The target was a DUF1508 domain-containing protein.

Target sequence: MAAKFEISKDKAGKFRFHLKAANGEIVAQSQGYEMKESAYKGIESVKTSAPAAKVVDLTEPAHAHN

Starting minibinder sequence: MSADGFTPRQKAVHQRLINFHTRVADENPDNPDIGIKGIVFLIMLMHGKSGAEAIAFAELLSPDDRAEFLRLVDEFDRAA

Predicted starting complex, target first:
Amino acid sequence: MAAKFEISKDKAGKFRFHLKAANGEIVAQSQGYEMKESAYKGIESVKTSAPAAKVVDLTEPAHAHN
Amino acid sequence: MSADGFTPRQKAVHQRLINFHTRVADENPDNPDIGIKGIVFLIMLMHGKSGAEAIAFAELLSPDDRAEFLRLVDEFDRAA
Repeated sequence: MAAKFEISKDKAGKFRFHLKAANGEIVAQSQGYEMKESAYKGIESVKTSAPAAKVVDLTEPAHAHN
Repeated sequence: MSADGFTPRQKAVHQRLINFHTRVADENPDNPDIGIKGIVFLIMLMHGKSGAEAIAFAELLSPDDRAEFLRLVDEFDRAA
């Protein structure tokens, strides 16, 4: 299974993303962002530098449903 | 290219690198390069190709944080 980015809310209500490896281990965690769009932009910046990772948005059940 | 290639000692140091980056990124929201370059470093560490990214991230840090970061990188390499 490929690595994935996951977006979630932290305890303060800010948006963060995590990069998870194929085995489910967290590889990296972002800073807290006030806006979800900022978290998406952060993911895009990382993907420009590390093209092997894929995005999975945990706030949208469509990616969890096949 | 996953944490599966890390020794148990490397996995422990890897978690400390994640925690270090998270703290520094949260403390420096006005410099988004700190957050992004730290994540790129962590990704490239998983691929075994992190030297340039370590330097790029380290040069954004305060002297104290840079020393701690470089010590953690050295611990990771020695834990192989």

Every structure and every effect on binding described here was predicted by computation, not measured.

The starting sequence served as the reference for the first design, which made the change T22->Q. In helix 1 of the binder, T22 had only grazed the target's R16 and Q29. The design was expected to be a much weaker binder, and it could not be placed on the target with confidence. The longer glutamine may have lacked room, although such light contacts hardly explained so large a loss.

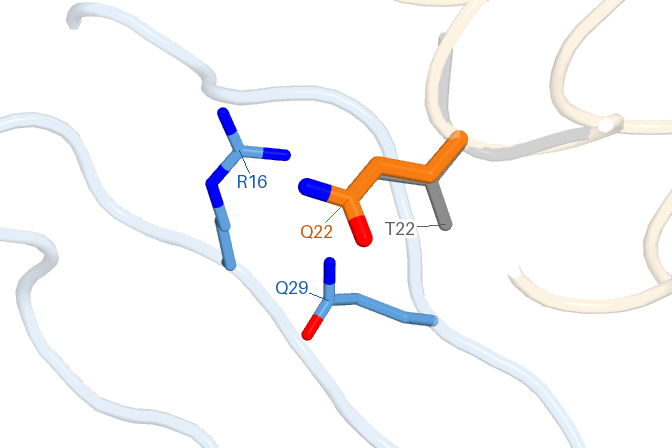
T22->Q overlaid on the reference pose near target R16 and Q29, with the old side chain in gray, the new one in orange and target residues in blue. In every panel, a dashed line is a polar contact in that particular model; the text counts only contacts that most of the models share.

The second design combined K11->N, A25->T and I36->V. In the binder's helix 1, K11 had formed a salt bridge with target E25 and A25 had rested against target Q31, while I36 in helix 2 had packed against target G42, S45 and V46. The expectation was a far weaker binder, with no reliable bound arrangement. Losing the charge pair was one plausible cause, but the three changes could not be judged separately.

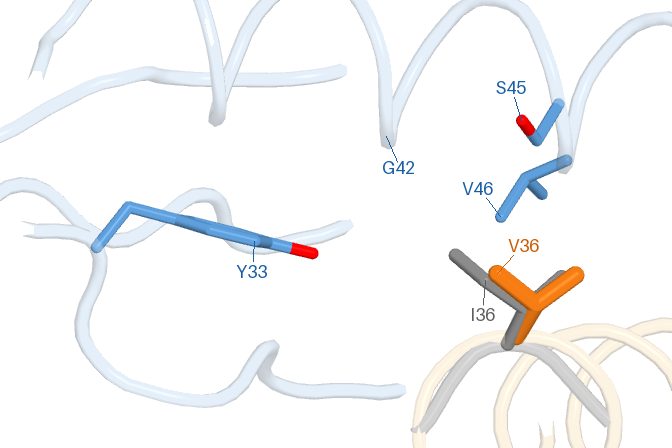
I36->V overlaid on the reference pose, with target Y33, G42, S45 and V46.

Next came G35->N in helix 2, where the binder's glycine had made only glancing contact with target Q31. This design was expected to be a much stronger binder, and it became the reference. N35 packed against target Q31 and formed hydrogen bonds to its backbone, its side chain and target Y33. Elsewhere, binder I18 gained contact with target I26, and binder T22 a hydrogen bond to target Q29. An amide can both donate and accept hydrogen bonds, which probably suited this polar target loop, and replacing glycine may also have steadied the helix.

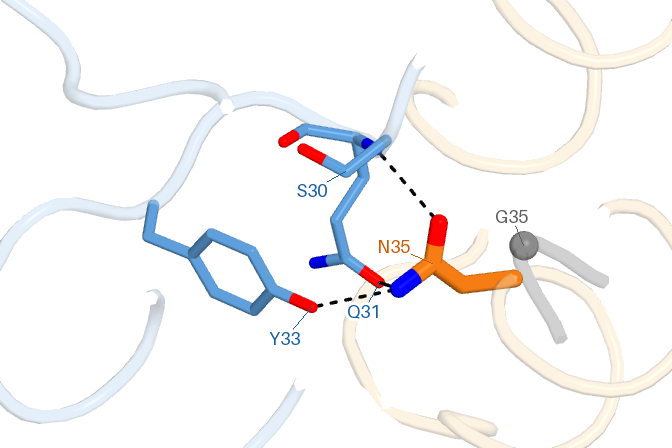
G35->N beside target S30, Q31 and Y33.

With N35 carried forward, H21->M replaced a helix 1 histidine that had hydrogen-bonded to the backbone of target Q29. A weaker binder was expected. M21 kept no consistent contact with the target. Methionine cannot reproduce histidine's hydrogen bonding, so the change likely left a backbone group on the target strand without its partner.

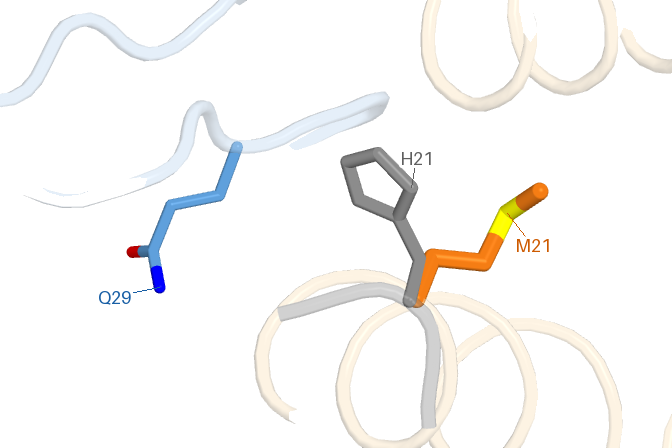
H21->M beside target Q29.

The change A25->Y put an aromatic ring where the binder's alanine had lain against target Q31. The result was expected to be a far weaker binder, and its position on the target was uncertain. A methyl group lets a helix approach its partner closely, and tyrosine was probably too bulky for that gap.

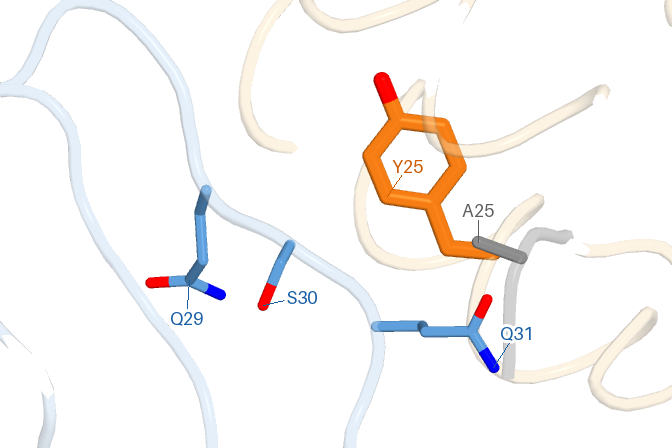
A25->Y with target Q29, S30 and Q31.

Three helix 2 changes came together in P32->H, N35->S and H47->F. Binder P32 had made no lasting target contact, N35 had hydrogen-bonded to target Q31 and Y33, and H47 had brushed target K54. This combination was expected to be a much weaker binder. S35 still packed against target Q31 but made none of the hydrogen bonds. H32 lightly touched target Q31 and Y33, F47 had no steady partner, and the backbone of binder P29 gained a hydrogen bond to target Q31. Serine may have been too short to stand in for asparagine, though the other changes could also have contributed.

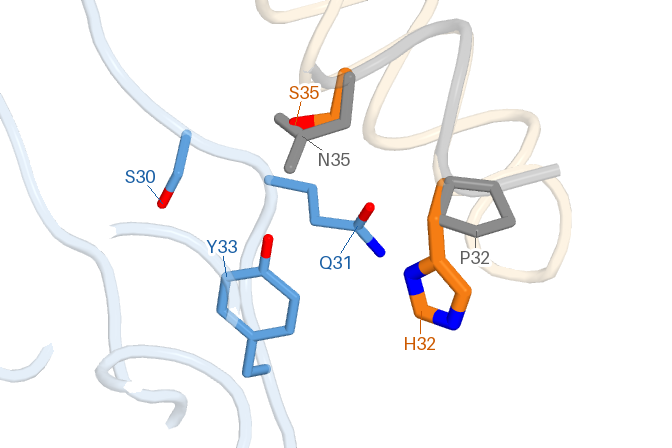
N35->S and P32->H near target S30, Q31 and Y33.

Another design joined D4->K, I36->Y and L42->T. D4, in the binder's opening loop, had hydrogen-bonded to target N23 while sitting near the like charge of target E25. Binder I36 had packed against target G42, S45 and V46, and binder L42 against target A28. A far weaker binder was expected, and no dependable complex emerged. Lysine should in principle suit a neighboring glutamate, so crowding by tyrosine or lost leucine packing seemed likelier causes, but neither was tested alone.

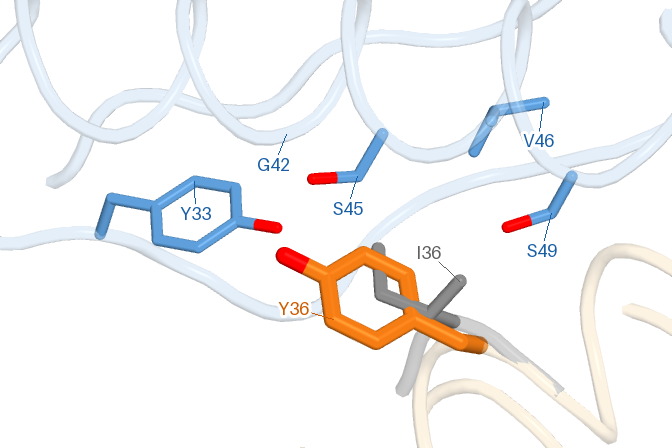
I36->Y among target Y33, G42, S45, V46 and S49.

In M44->L, the residue replaced was a helix 2 methionine that had leaned on target A53. Predicted binding stayed about the same, and the reference was kept. L44 packed against target A52 and A53, and binder V40 gained contact with target A50. One hydrophobic side chain apparently served as well as the other, and the extra contacts brought no clear benefit.

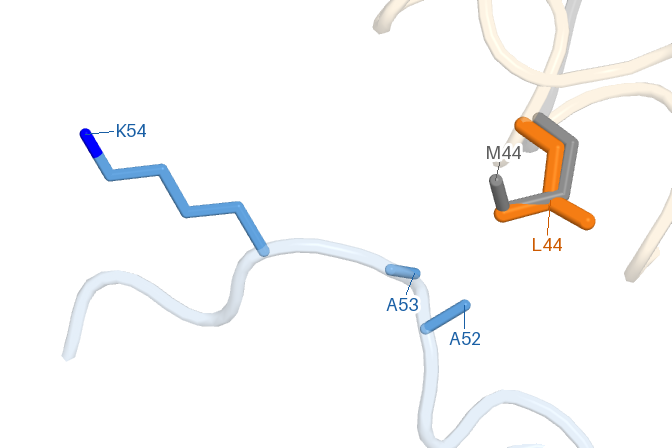
M44->L beside target A52, A53 and K54.

The next design carried M1->V, I18->L and A25->S. Binder M1 had lacked a steady target contact, whereas in helix 1, I18 had packed against target I26 and V27, and A25 against target Q31. It was expected to be a weaker binder. V1 found no partner, L18 touched target I26 and A28 but no longer V27, and S25 stayed against target Q31. The shifted packing at position 18 or the added polarity at position 25 could have been responsible.

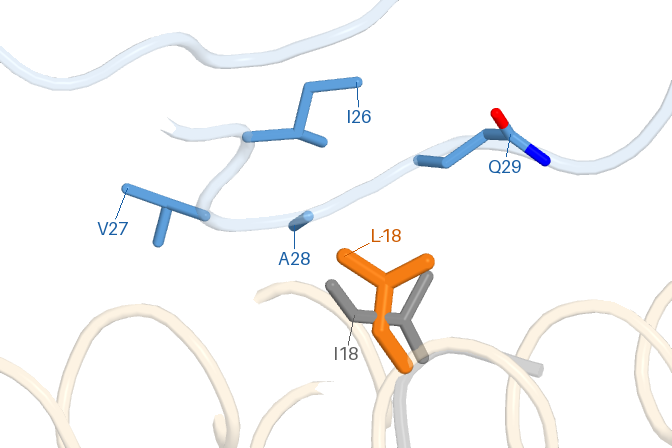
I18->L with target I26, V27, A28 and Q29.

V40->Y enlarged a helix 2 residue that had sat against S49 in the target's helix. Here the expectation was a weaker binder. Y40 reached both S49 and A50 on the target, but binder N35 lost its hydrogen bond to the side chain of target Q31. The ring may have nudged helix 2 enough to disturb a polar contact more than a turn away.

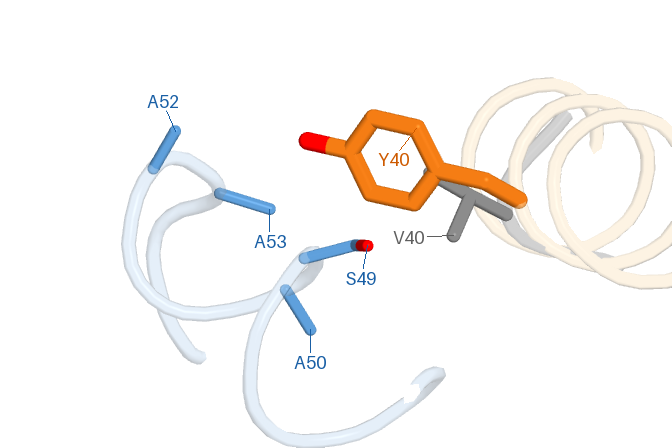
V40->Y near target S49, A50, A52 and A53.

A3->D, H21->E and D26->N were then made together. Binder A3, in the opening loop, had packed against target E25, and binder H21 had hydrogen-bonded to the backbone of target Q29. D26 in helix 1 had formed a salt bridge with target R16 and a hydrogen bond to the backbone of target G32. The design was expected to be a much weaker binder and had no trustworthy placement. It put an acid near target E25, removed the countercharge for target R16 and replaced a possible hydrogen bond donor with an acceptor, any of which might have hurt.

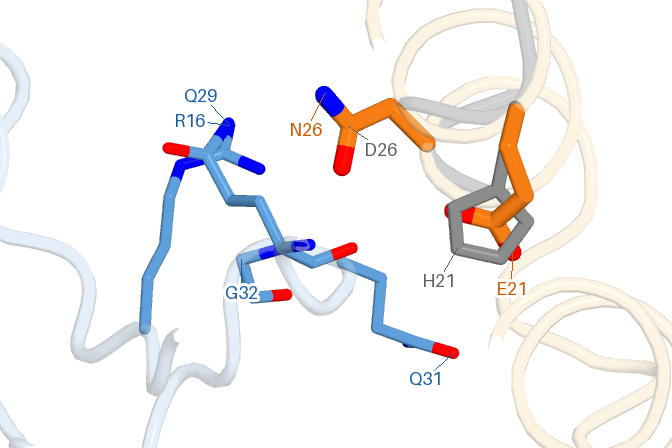
D26->N and H21->E overlaid on the reference pose, with target R16, Q29, Q31 and G32.

P32->A altered the beginning of the binder's helix 2, where proline had no persistent contact with the target. The alanine version was expected to be a weaker binder. A32 made no steady contact either, so contacts did not explain the result. Proline restricts the backbone and often suits the first turn of a helix, so it may have helped to position nearby binder N35.

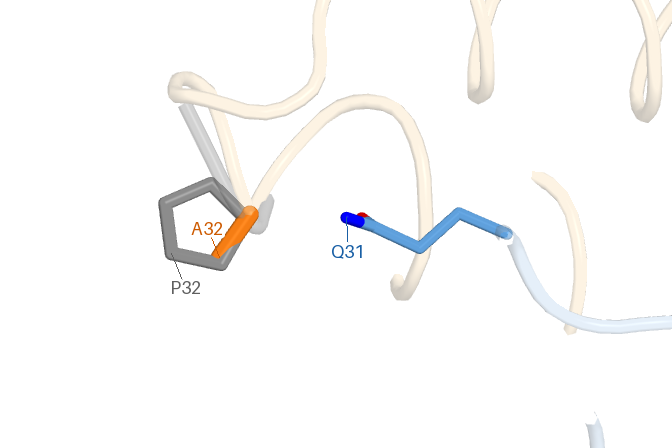
P32->A near target Q31.

At the other end of helix 2, H47->P replaced a histidine that had just reached target K54. The design was expected to bind about as well as the reference, which stayed in place. P47 had no stable target contact. The histidine's touch probably mattered little, and proline may have been tolerated because the helix was already ending.

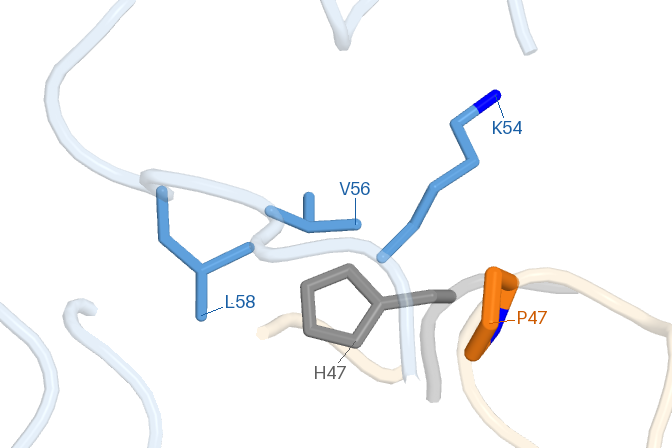
H47->P with target K54, V56 and L58.

With P32->I, a branched hydrophobic residue took the place of the proline opening helix 2, which had no steady partner on the target. A much weaker binder was expected, and the complex could not be modelled confidently. As with alanine, the loss of proline's backbone constraint was a plausible cause, and isoleucine's bulk may have added to the cost.

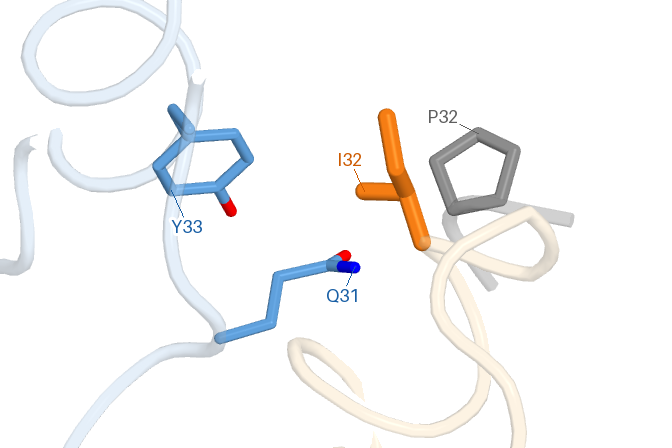
P32->I near target Q31 and Y33.

The change I39->Q fell in the middle of helix 2, where isoleucine had packed against target F17, A28, Q29, S30 and V46. This design was expected to be a far weaker binder, with no convincing bound position. That largely hydrophobic patch between the target's strands and helix probably could not satisfy the hydrogen bonding needs of a buried amide.

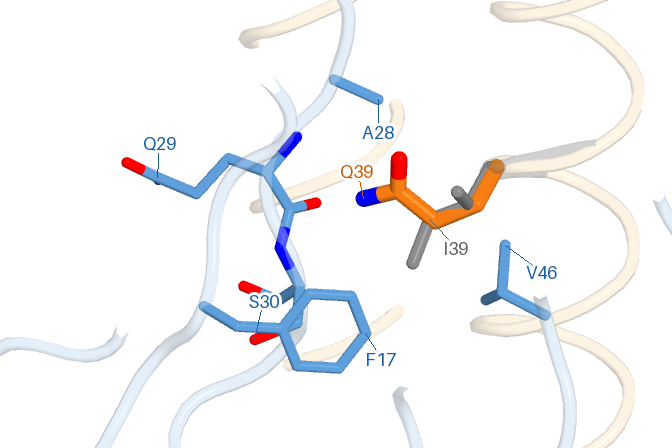
I39->Q overlaid on the reference pose, with target F17, A28, Q29, S30 and V46.

In the binder's opening loop, A3->L lengthened a side chain that had rested on target E25. The leucine version was expected to be a stronger binder and became the reference, now holding both L3 and N35. L3 packed against the same glutamate, so no new partner explained the gain. It may have covered the nonpolar stem of that side chain more fully.

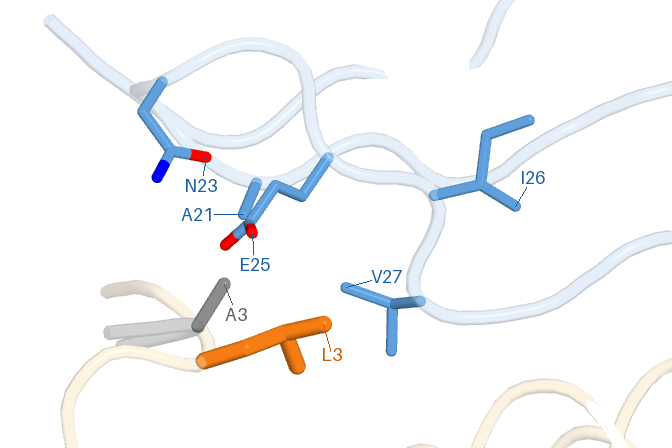
A3->L among target A21, N23, E25, I26 and V27.

On that background came I36->T, M46->V and E53->D. Binder I36 had packed against target G42, S45 and V46, binder M46 in the same helix had lain on target V27, and E53 in helix 3 had made no regular target contact. A stronger binder was expected, and all three changes passed into the reference. T36 kept target S45 and V46 but not G42, while the binder's V46 stayed on target V27. Binder M1 gained contact with target V27, binder N35 gained target S30 but lost its hydrogen bond to the side chain of target Q31, and binder I39 lost target Q29. Smaller side chains may have let helix 2 settle differently, but no single change could be credited.

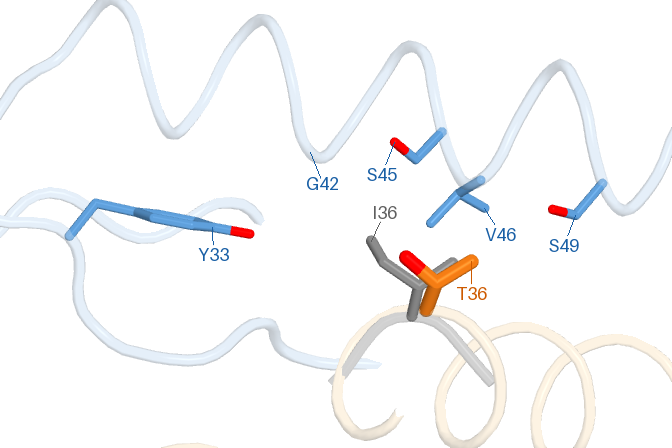
I36->T with target Y33, G42, S45, V46 and S49.

H14->W exchanged a helix 1 histidine that had both packed against target V27 and hydrogen-bonded to its backbone. The outcome was a design expected to be a much weaker binder. W14 kept the packing without the hydrogen bond, and target V27 gained contact with binder I18 while losing binder V46. The larger ring probably could not meet the backbone at a suitable angle and disturbed the packing around it.

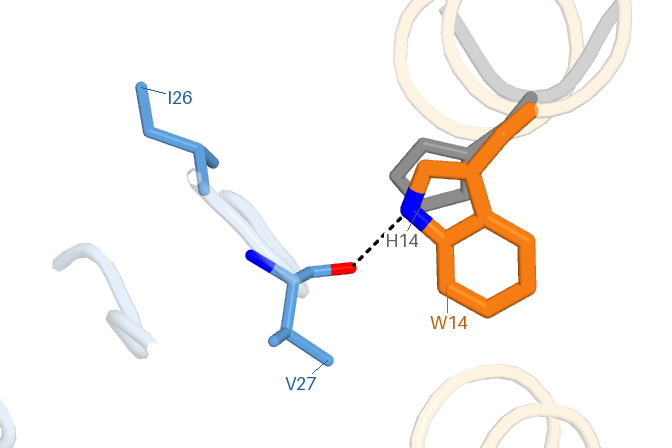
H14->W beside target I26 and V27.

D4->G removed an acidic side chain from the binder's opening loop, where it had sat close to the negative charge of target E25. Expected binding was essentially unchanged, and the change was not kept. G4 only skimmed target E25. Either the repulsion had been mild, or its relief was perhaps offset by a more flexible loop.

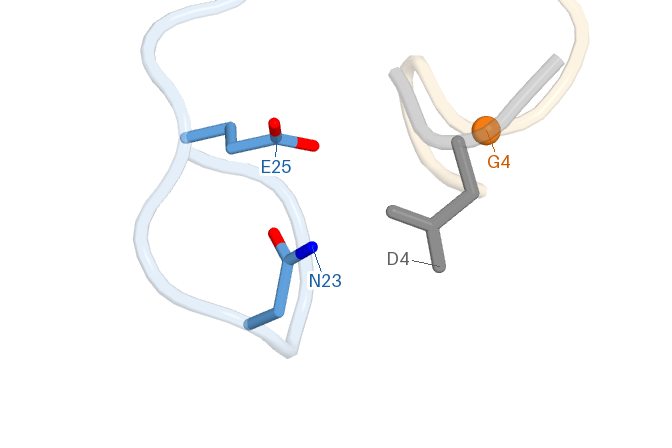
D4->G near target N23 and E25.

The best design overall carried A3->L, G35->N, I36->T, M46->V and E53->D, and it was expected to be a much stronger binder than the starting design, with a confidently predicted interface.

Its sequence was: MSLDGFTPRQKAVHQRLINFHTRVADENPDNPDINTKGIVFLIMLVHGKSGADAIAFAELLSPDDRAEFLRLVDEFDRAA

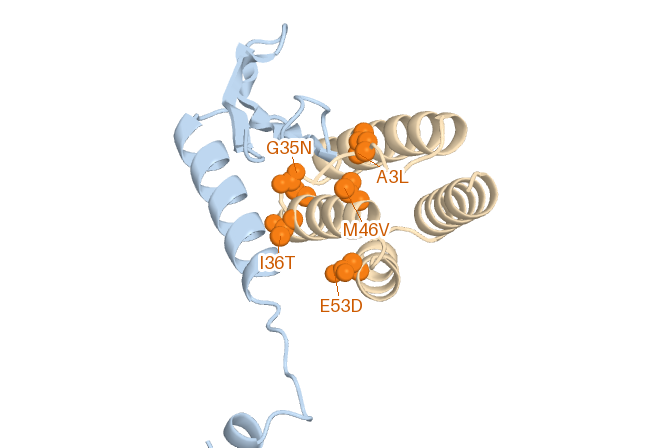
The whole final complex, with the target in pale blue, the binder in pale orange and the side chains that differ from the start as orange spheres.

Taken together, the predictions favored a binder with hydrophobic packing surrounded by well-placed polar groups. In helix 2, they favored hydrophobic I39 against target F17, A28 and V46, accompanied by binder L42, I43 and V46 on target A28, L19 and V27, respectively. Asparagine at binder position 35, hydrogen-bonded to the target loop at Q31 and Y33, gave the largest predicted gain. In helix 1, histidines were preferred at positions 14 and 21, where they bonded to the backbone of target V27 and Q29, and I18 packed against target I26. The best design also kept salt bridges from binder K11 to target E25 and from binder D26 to target R16, although neither was tested alone.

Elsewhere on the binder, the predictions favored leucine at position 3, proline at 32 and compact residues at 22, 25 and 40, while T36 and V46 were supported only as part of a combination. Positions 4, 44 and 47 tolerated the single changes tried. The predictions argued against a polar amide at 39, large rings at 14, 25 or 40, replacing the proline that began helix 2, and giving up hydrogen bonds to the target's backbone.